Engineer: What is the target?

Analyst: Elongation factor P from Alphaproteobacteria, though the chain we have may be only one domain of it. Everything I say about structures and binding comes from computed predictions, not measurements.

Engineer: The target sequence is: MTHKTALLAACGLALFGAQAAHADDARDRIGTLPQGRYECGLPGDATGRAWVVDPAYNFTISSASRYISAEGKGTYLMTGRDVIFTRGPMKNMRMRRHASGLLQQVNAEGELGRLRCHRVGD

The starting design, a 94-residue minibinder, is: QNRLERIEEFKLSLDDYRDLLRRFRAYIEATRSTFSPNIYVDYDDDDDSYFIAQLYTFYDPRTGDYFYFQIVYDSDDDDDEVEVDLYRLRSRSQ

The two are predicted to dock like this:
Amino acid sequence: MTHKTALLAACGLALFGAQAAHADDARDRIGTLPQGRYECGLPGDATGRAWVVDPAYNFTISSASRYISAEGKGTYLMTGRDVIFTRGPMKNMRMRRHASGLLQQVNAEGELGRLRCHRVGD
Amino acid sequence: QNRLERIEEFKLSLDDYRDLLRRFRAYIEATRSTFSPNIYVDYDDDDDSYFIAQLYTFYDPRTGDYFYFQIVYDSDDDDDEVEVDLYRLRSRSQ
Repeated sequence: MTHKTALLAACGLALFGAQAAHADDARDRIGTLPQGRYECGLPGDATGRAWVVDPAYNFTISSASRYISAEGKGTYLMTGRDVIFTRGPMKNMRMRRHASGLLQQVNAEGELGRLRCHRVGD
Repeated sequence: QNRLERIEEFKLSLDDYRDLLRRFRAYIEATRSTFSPNIYVDYDDDDDSYFIAQLYTFYDPRTGDYFYFQIVYDSDDDDDEVEVDLYRLRSRSQ
């Protein structure tokens, strides 16, 4: 760990002292997405594939709060089932988590969009 | 619903970050706010790079709002600064 990294971790830990985490509603609890690669796409049409991947939205969850995409890396927040990408190429994109590996895009008004992302196997 | 709203984003030196954390503690004590810290560290041994994300959750009982400070240091982007995002989760009773 660099000096700056150790300082940031130490300061955060010092503030954790007697003030334990107090999530007062499970729906608002901070969580993390399962690690792995996510493919995002749109429903296909009647003449083709049932699912059409849009690689511009694909991403990998590499650690608790980090994601990586073809265009760069960034961070996200998840509260309950609601996800917002906070930095990077996908900044301001919002998702609703339906299952451990299934997300659906949500617009700013809270309406479900057509784009869905799922965690692919390994 | 999407109740998360970005309030502000800014950069801080490491010294100013320490001041920010000190102010958070004073604010929590003065307002009886609750505090739910989560610290995530991402370290790449191959090139000695670091990506640290810290999340501080505050509940302000005066307004019923939660605030999320996401504080990010990336050794690839800046040697001396951290990036800070502040988000607000509005009360469900609104």

Where does it sit?

Analyst: In the model, its sheet lies across a target face that mixes hydrophobic I30, L77 and I84 with basic R66, K73 and R87. Its N-terminal end reaches the target's D28, R94 and N107, while its helix meets the target's N-terminal segment around L8 and C11.

Engineer: Should L55→H go into the affinity-maturation round?

Analyst: Yes, it is predicted to boost binding, and this mutant becomes the current lead. The leucine, in the binder's third strand, rests against the target's I30 and L77, and histidine keeps only I30. Elsewhere, binder V72 gains contact with target T75, while binder F35 and Y50 lose target Q19 and M1, respectively. A partly polar ring may suit a spot near the target's S65, but the contacts don't clearly explain the gain.

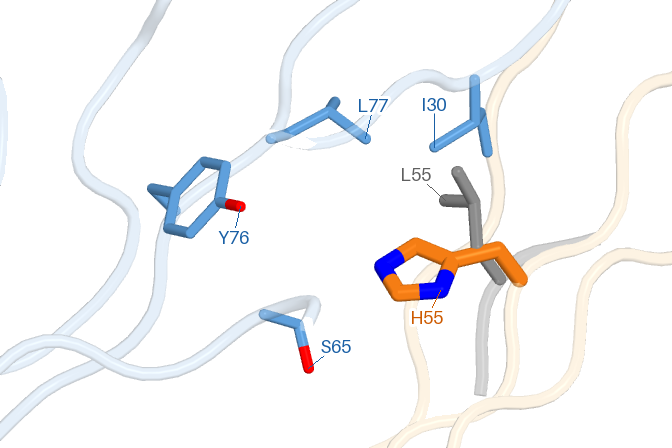
Binder substitution L55→H, with the old side chain gray, the new one orange, and target residues I30, S65, Y76 and L77 blue. Here and below, any dashes link polar atoms that lie close in one sampled model; the description keeps to bonds found in a majority of the models.

Engineer: Does R3→Y weaken or strengthen the association with the target?

Analyst: It weakens it in the prediction. In the current lead, this arginine in the binder's N-terminal loop sits near the target's R27, another positive charge. Tyrosine removes that pairing but only grazes target R94. The binder repositions, and although its R92 gains hydrogen bonds to the backbone of target A108 and E109, its N2 loses both target R94 and N107. Unseating that neighbor may cost more than relieving the repulsion saves.

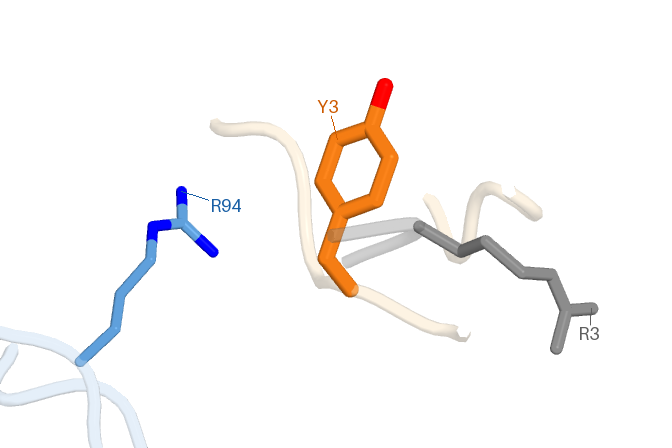
Binder substitution R3→Y beside target R94.

Engineer: Which direction does binding move with N2→R?

Analyst: Downward, according to the model. In the same loop, the binder's asparagine lies against target R94 and hydrogen-bonds to the backbone of target N107. Arginine trades these for a salt bridge with target D28. The binder moves, bringing its R3 near the positive target R94 and breaking the backbone hydrogen bond from its E83 to target R87. The new bridge apparently doesn't repay those changes.

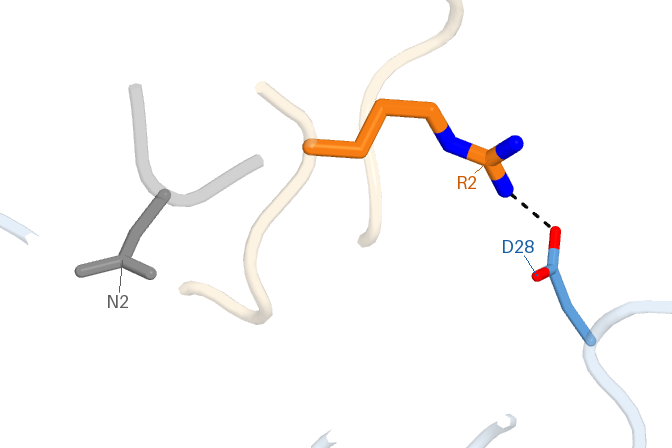
Binder substitution N2→R beside target D28.

Engineer: Is F51→L expected to keep, gain or lose binding?

Analyst: It is likely to lose binding. Phenylalanine in the binder's third strand lies against the target's R66 and T75. Leucine touches both too, but the binder settles differently, losing the links from its N2 to target N107, its D74 to target K73 and its E83 backbone to target R87. A flat aromatic ring stacks well against arginine, and I infer that it also helps position the sheet.

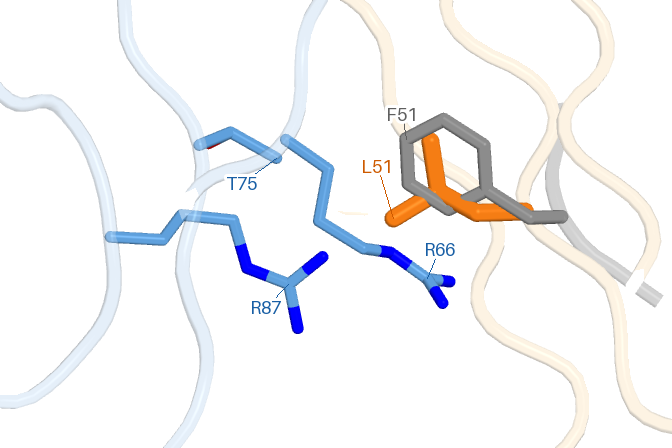
Binder substitution F51→L with target R66, T75 and R87.

Engineer: Rate N2→W: helps, hurts, or neutral?

Analyst: The prediction is that it hurts. Tryptophan leaves the asparagine's partners, target R94 and N107, and leans on target R27. In the altered arrangement, binder H55 gains contact with target L77 and a hydrogen bond to target S65, yet the mutant still trails. The large ring probably cannot occupy the asparagine's niche.

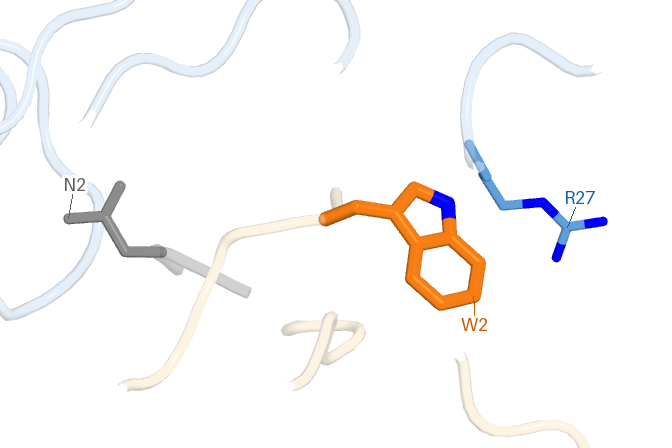
Binder substitution N2→W beside target R27.

Engineer: Is N2→Y a gain-of-affinity substitution?

Analyst: No, predicted affinity drops sharply. Tyrosine also abandons target R94 and N107 for R27, to which it hydrogen-bonds. As the binder rearranges, its R3 approaches target R94, its Y68 loses target I30 and its V72 loses target T75. The disturbance thus reaches the sheet, which may explain the size of the drop.

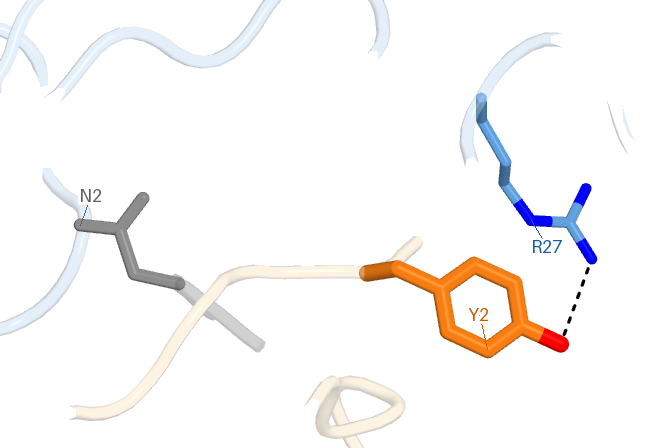
Binder substitution N2→Y beside target R27.

Engineer: Should F35→Y go into the maturation round?

Analyst: No, it is predicted to undermine binding. In the current lead, this phenylalanine in the loop after the binder's helix has no lasting contact with the target. Tyrosine merely brushes target F16, A18 and Q19, while the binder shifts and its N2 loses the hydrogen bond to target N107. The added hydroxyl seems to earn little, though why a distant bond breaks is unclear.

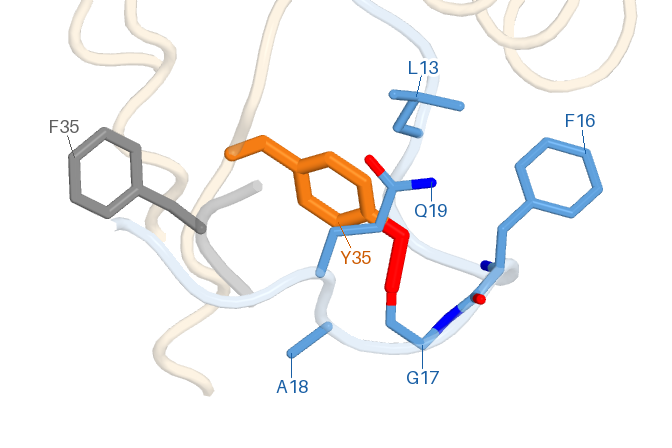
Binder substitution F35→Y near target L13, F16, G17, A18 and Q19.

Engineer: Does F51→D weaken or strengthen the association?

Analyst: The model has it weakening. Aspartate stays against target R66 and forms a salt bridge with it, but gives up the phenylalanine's contact with target T75. The backbone hydrogen bond from binder E83 to target R87 also goes, as it does with leucine. A complementary charge appears to be a poor replacement for the ring's broad surface.

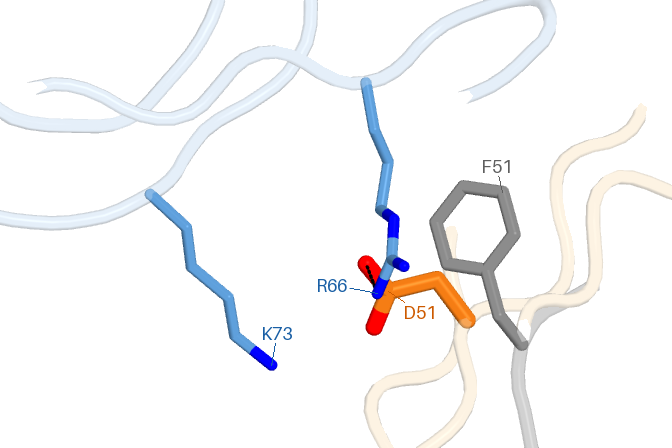
Binder substitution F51→D with target R66 and K73.

Engineer: Which way does binding move with Q1→H + E8→M + A53→P + E83→M?

Analyst: Steeply downward in the prediction, with no reliable bound arrangement to inspect. In the current lead, binder Q1, E8 and A53 only skim the target, near E109, H3 and S65, respectively. Binder E83, in the fifth strand, holds target R87 through a salt bridge and a backbone hydrogen bond. Methionine cannot make that bridge, and proline at 53 could disrupt the third strand. Both are plausible causes, but neither is isolated.

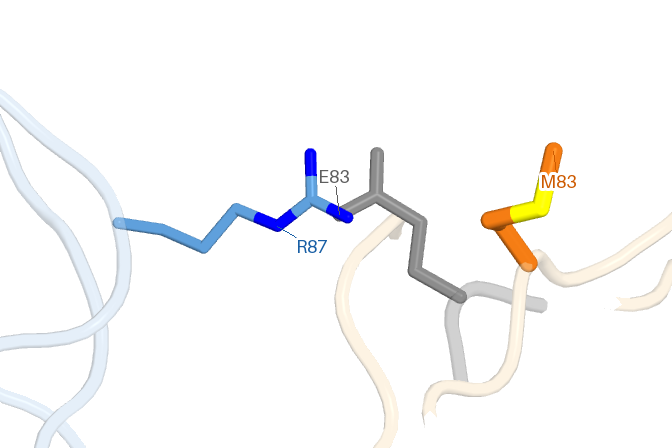
Binder substitution E83→M with target R87.

Engineer: Would F10→V keep, gain or lose binding?

Analyst: It is expected to lose binding. Neither side chain at this position in the binder's first strand keeps a consistent hold on the target. Even so, the binder moves and its N2 loses the hydrogen bond to target N107. The larger phenylalanine may support the binder's own fold, but the interface contacts don't establish that.

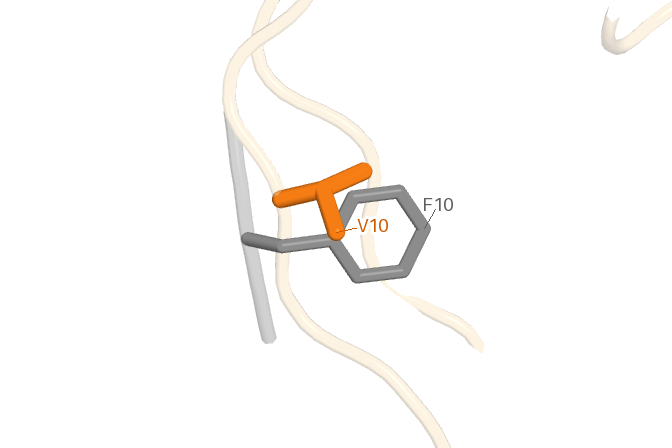
Binder substitution F10→V, with no target residue close enough to be drawn.

Engineer: Rate R6→F + E8→D + Y40→V + Q70→M: helps, hurts, or neutral?

Analyst: It is predicted to hurt badly, and the mutant cannot be placed on the target with confidence. In the current lead, binder R6 in the first strand hydrogen-bonds to target N92 and the T86 backbone, and binder Q70 in the fourth bonds to target T86, R87 and the Y76 backbone. Binder Y40 lies against target T32 and A64, while binder E8 hardly reaches target H3. Phenylalanine and methionine cannot reproduce those polar networks, a reasonable suspicion, although the substitutions can't be judged separately.

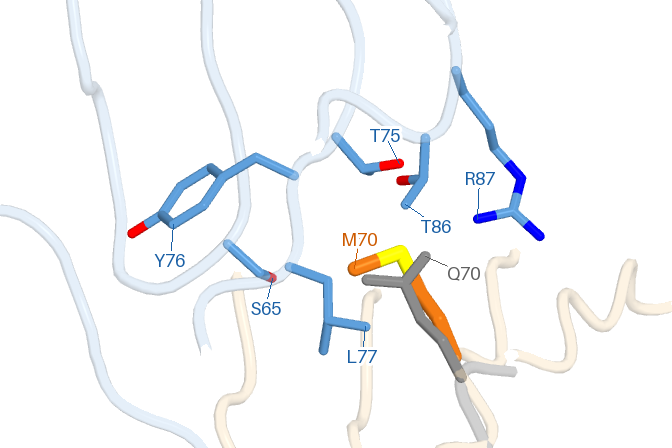
Binder substitution Q70→M, overlaid on the current lead's pose, with target S65, T75, Y76, L77, T86 and R87.

Engineer: Is V84→Y a gain-of-affinity substitution?

Analyst: No, it reduces computed affinity. Valine in the binder's fifth strand has only a glancing contact with target R87, and tyrosine finds no regular partner as the binder shifts. The extra bulk may disturb a strand whose E83 and D85 face that arginine, but no substantial lost contact accounts for the result.

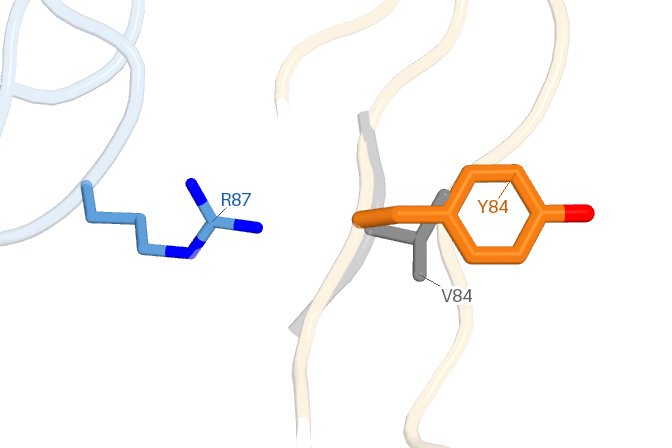
Binder substitution V84→Y near target R87.

Engineer: Should E5→P + Y40→L + F51→K + Y59→L go into the maturation round?

Analyst: No, predicted binding suffers greatly, and no trustworthy complex emerges. Binder E5 scarcely meets target R94 in the current lead, and binder Y59 stays mostly clear of the target. Binder Y40 covers target T32 and A64, and binder F51 covers target R66 and T75. Lysine at 51 would put a positive charge beside that arginine, and proline could distort the first strand, but I can't apportion the blame.

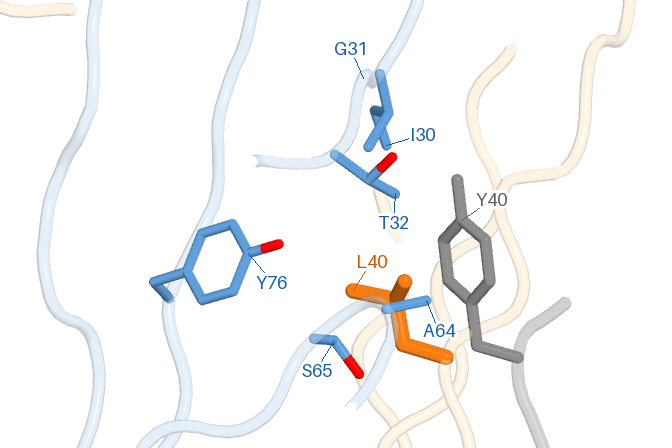
Binder substitution Y40→L, overlaid on the current lead's pose, with target I30, G31, T32, A64, S65 and Y76.

Engineer: Does I52→L weaken or strengthen the association?

Analyst: It strengthens the modelled association, so the current lead now carries L55→H + I52→L. Neither isomer at this third-strand position touches the target consistently. The binder adjusts its placement, and its R62 gains a hydrogen bond to the backbone of target L13. The benefit looks indirect, perhaps arising from how the side chain fits within the binder.

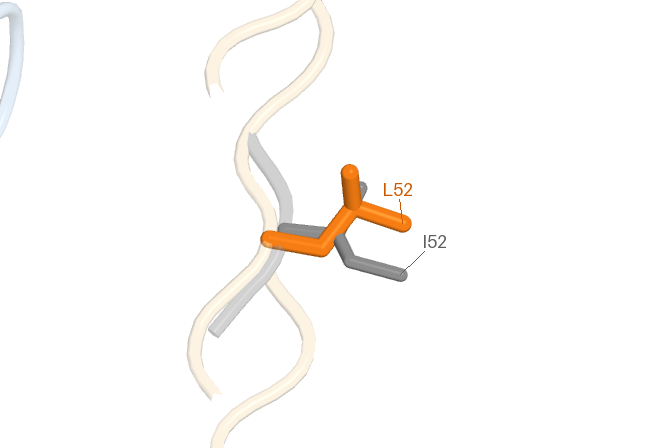
Binder substitution I52→L, with no target residue close enough to be drawn.

Engineer: On this background, which direction does binding move with N2→R?

Analyst: Downward again in the prediction. Here the asparagine touches target R94 and hydrogen-bonds to the backbone of target N107 and A108. Arginine instead bridges to target D28, close to the positive target R27. With the binder displaced, its R3 loses its own bridge to target D28, its R62 loses target L13 and its Q70 loses the hydrogen bond to target R87. The new arginine seems simply to take over its neighbor's partner while forfeiting the asparagine's grip.

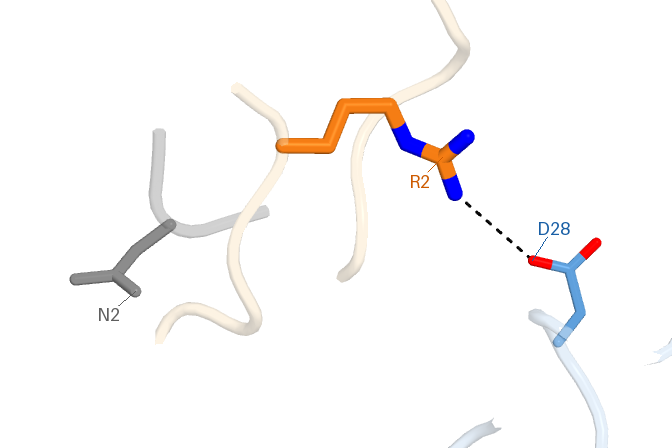
Binder substitution N2→R on the I52→L background, beside target D28.

Engineer: Is R25→E + T34→P + S36→T + Y40→E expected to keep, gain or lose binding?

Analyst: It is likely to gain binding, and all four substitutions join the current lead. In the binder's second strand, glutamate at 40 gives up the tyrosine's contact with target T32, keeps A64, and hydrogen-bonds to both the side chain and backbone of target S65. Proline at loop position 34 meets target A21, where threonine had no steady partner. Binder positions 25, in the helix, and 36, in the loop, remain off the interface. Binder Q1 also gains a backbone hydrogen bond with target E109, while binder R62 loses target L13. A carboxylate suits the serine's hydrogen-bond donors, but no single substitution can take the credit.

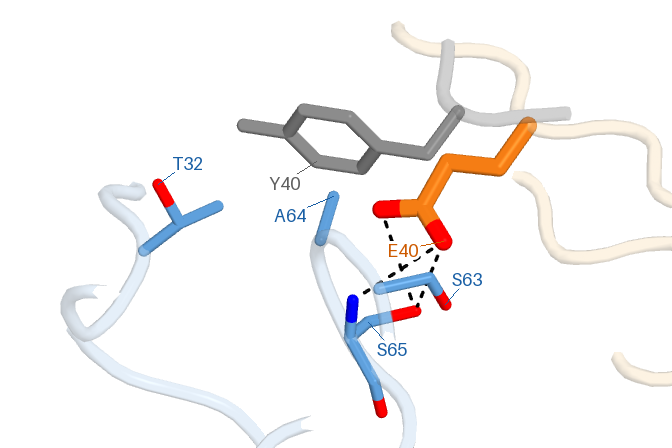
Binder substitution Y40→E with target T32, S63, A64 and S65.

Engineer: Rate F51→L on this new lead: helps, hurts, or neutral?

Analyst: It hurts severely in the model. Leucine retains the phenylalanine's contact with target T75 but loses R66. Binder D42 gains contact with target S63 and R66, yet target R87 loses its hydrogen bonds with binder Q70 and the E83 backbone, and its salt bridge with binder D85. This again suggests that the ring keeps the sheet aligned with that arginine.

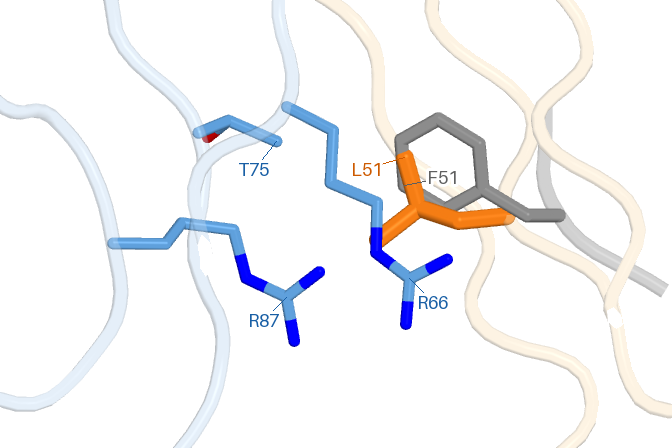
Binder substitution F51→L on the updated lead, with target R66, T75 and R87.

Engineer: Which design comes out best overall?

Analyst: The one carrying R25→E + T34→P + S36→T + Y40→E + I52→L + L55→H. It is predicted to bind far better than the starting design, with a confidently modelled interface.

Its sequence is: QNRLERIEEFKLSLDDYRDLLRRFEAYIEATRSPFTPNIEVDYDDDDDSYFLAQHYTFYDPRTGDYFYFQIVYDSDDDDDEVEVDLYRLRSRSQ

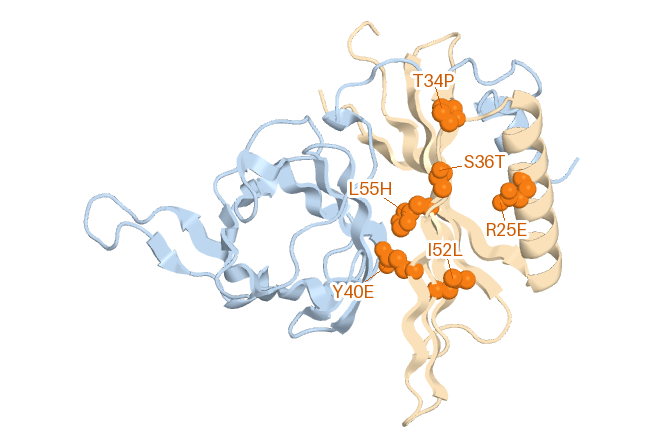
The whole final complex, with the target pale blue, the binder pale orange and the side chains that differ from the start as orange spheres.

Engineer: So what does this target want from a binder?

Analyst: The predictions favor a sheet that presents acidic and polar side chains to the target's basic face. Binder Q70, E83 and D85 surround target R87, and binder D42, D74 and D76 pair with target R66 and K73. Binder Y68 and Y87 cover the more hydrophobic stretch around target I30, L77 and I84.

The clearest preferences are for phenylalanine at binder position 51, against target R66 and T75, and a compact, hydrogen-bonding asparagine at position 2, by target R94 and N107. Histidine at 55 and leucine at 52 each improve predicted binding on their own. Glutamate at 40, facing target S65, and proline at 34 are supported only as part of their group.

The models argue against long or aromatic side chains at binder position 2, leucine or aspartate at 51, tyrosine at 3, 35 or 84, and valine at 10. Strand prolines and the removal of polar partners for target R87 deserve caution too, though that evidence comes from combined substitutions. A new salt bridge or ring contact is not favored when it costs the contacts that already seat the binder.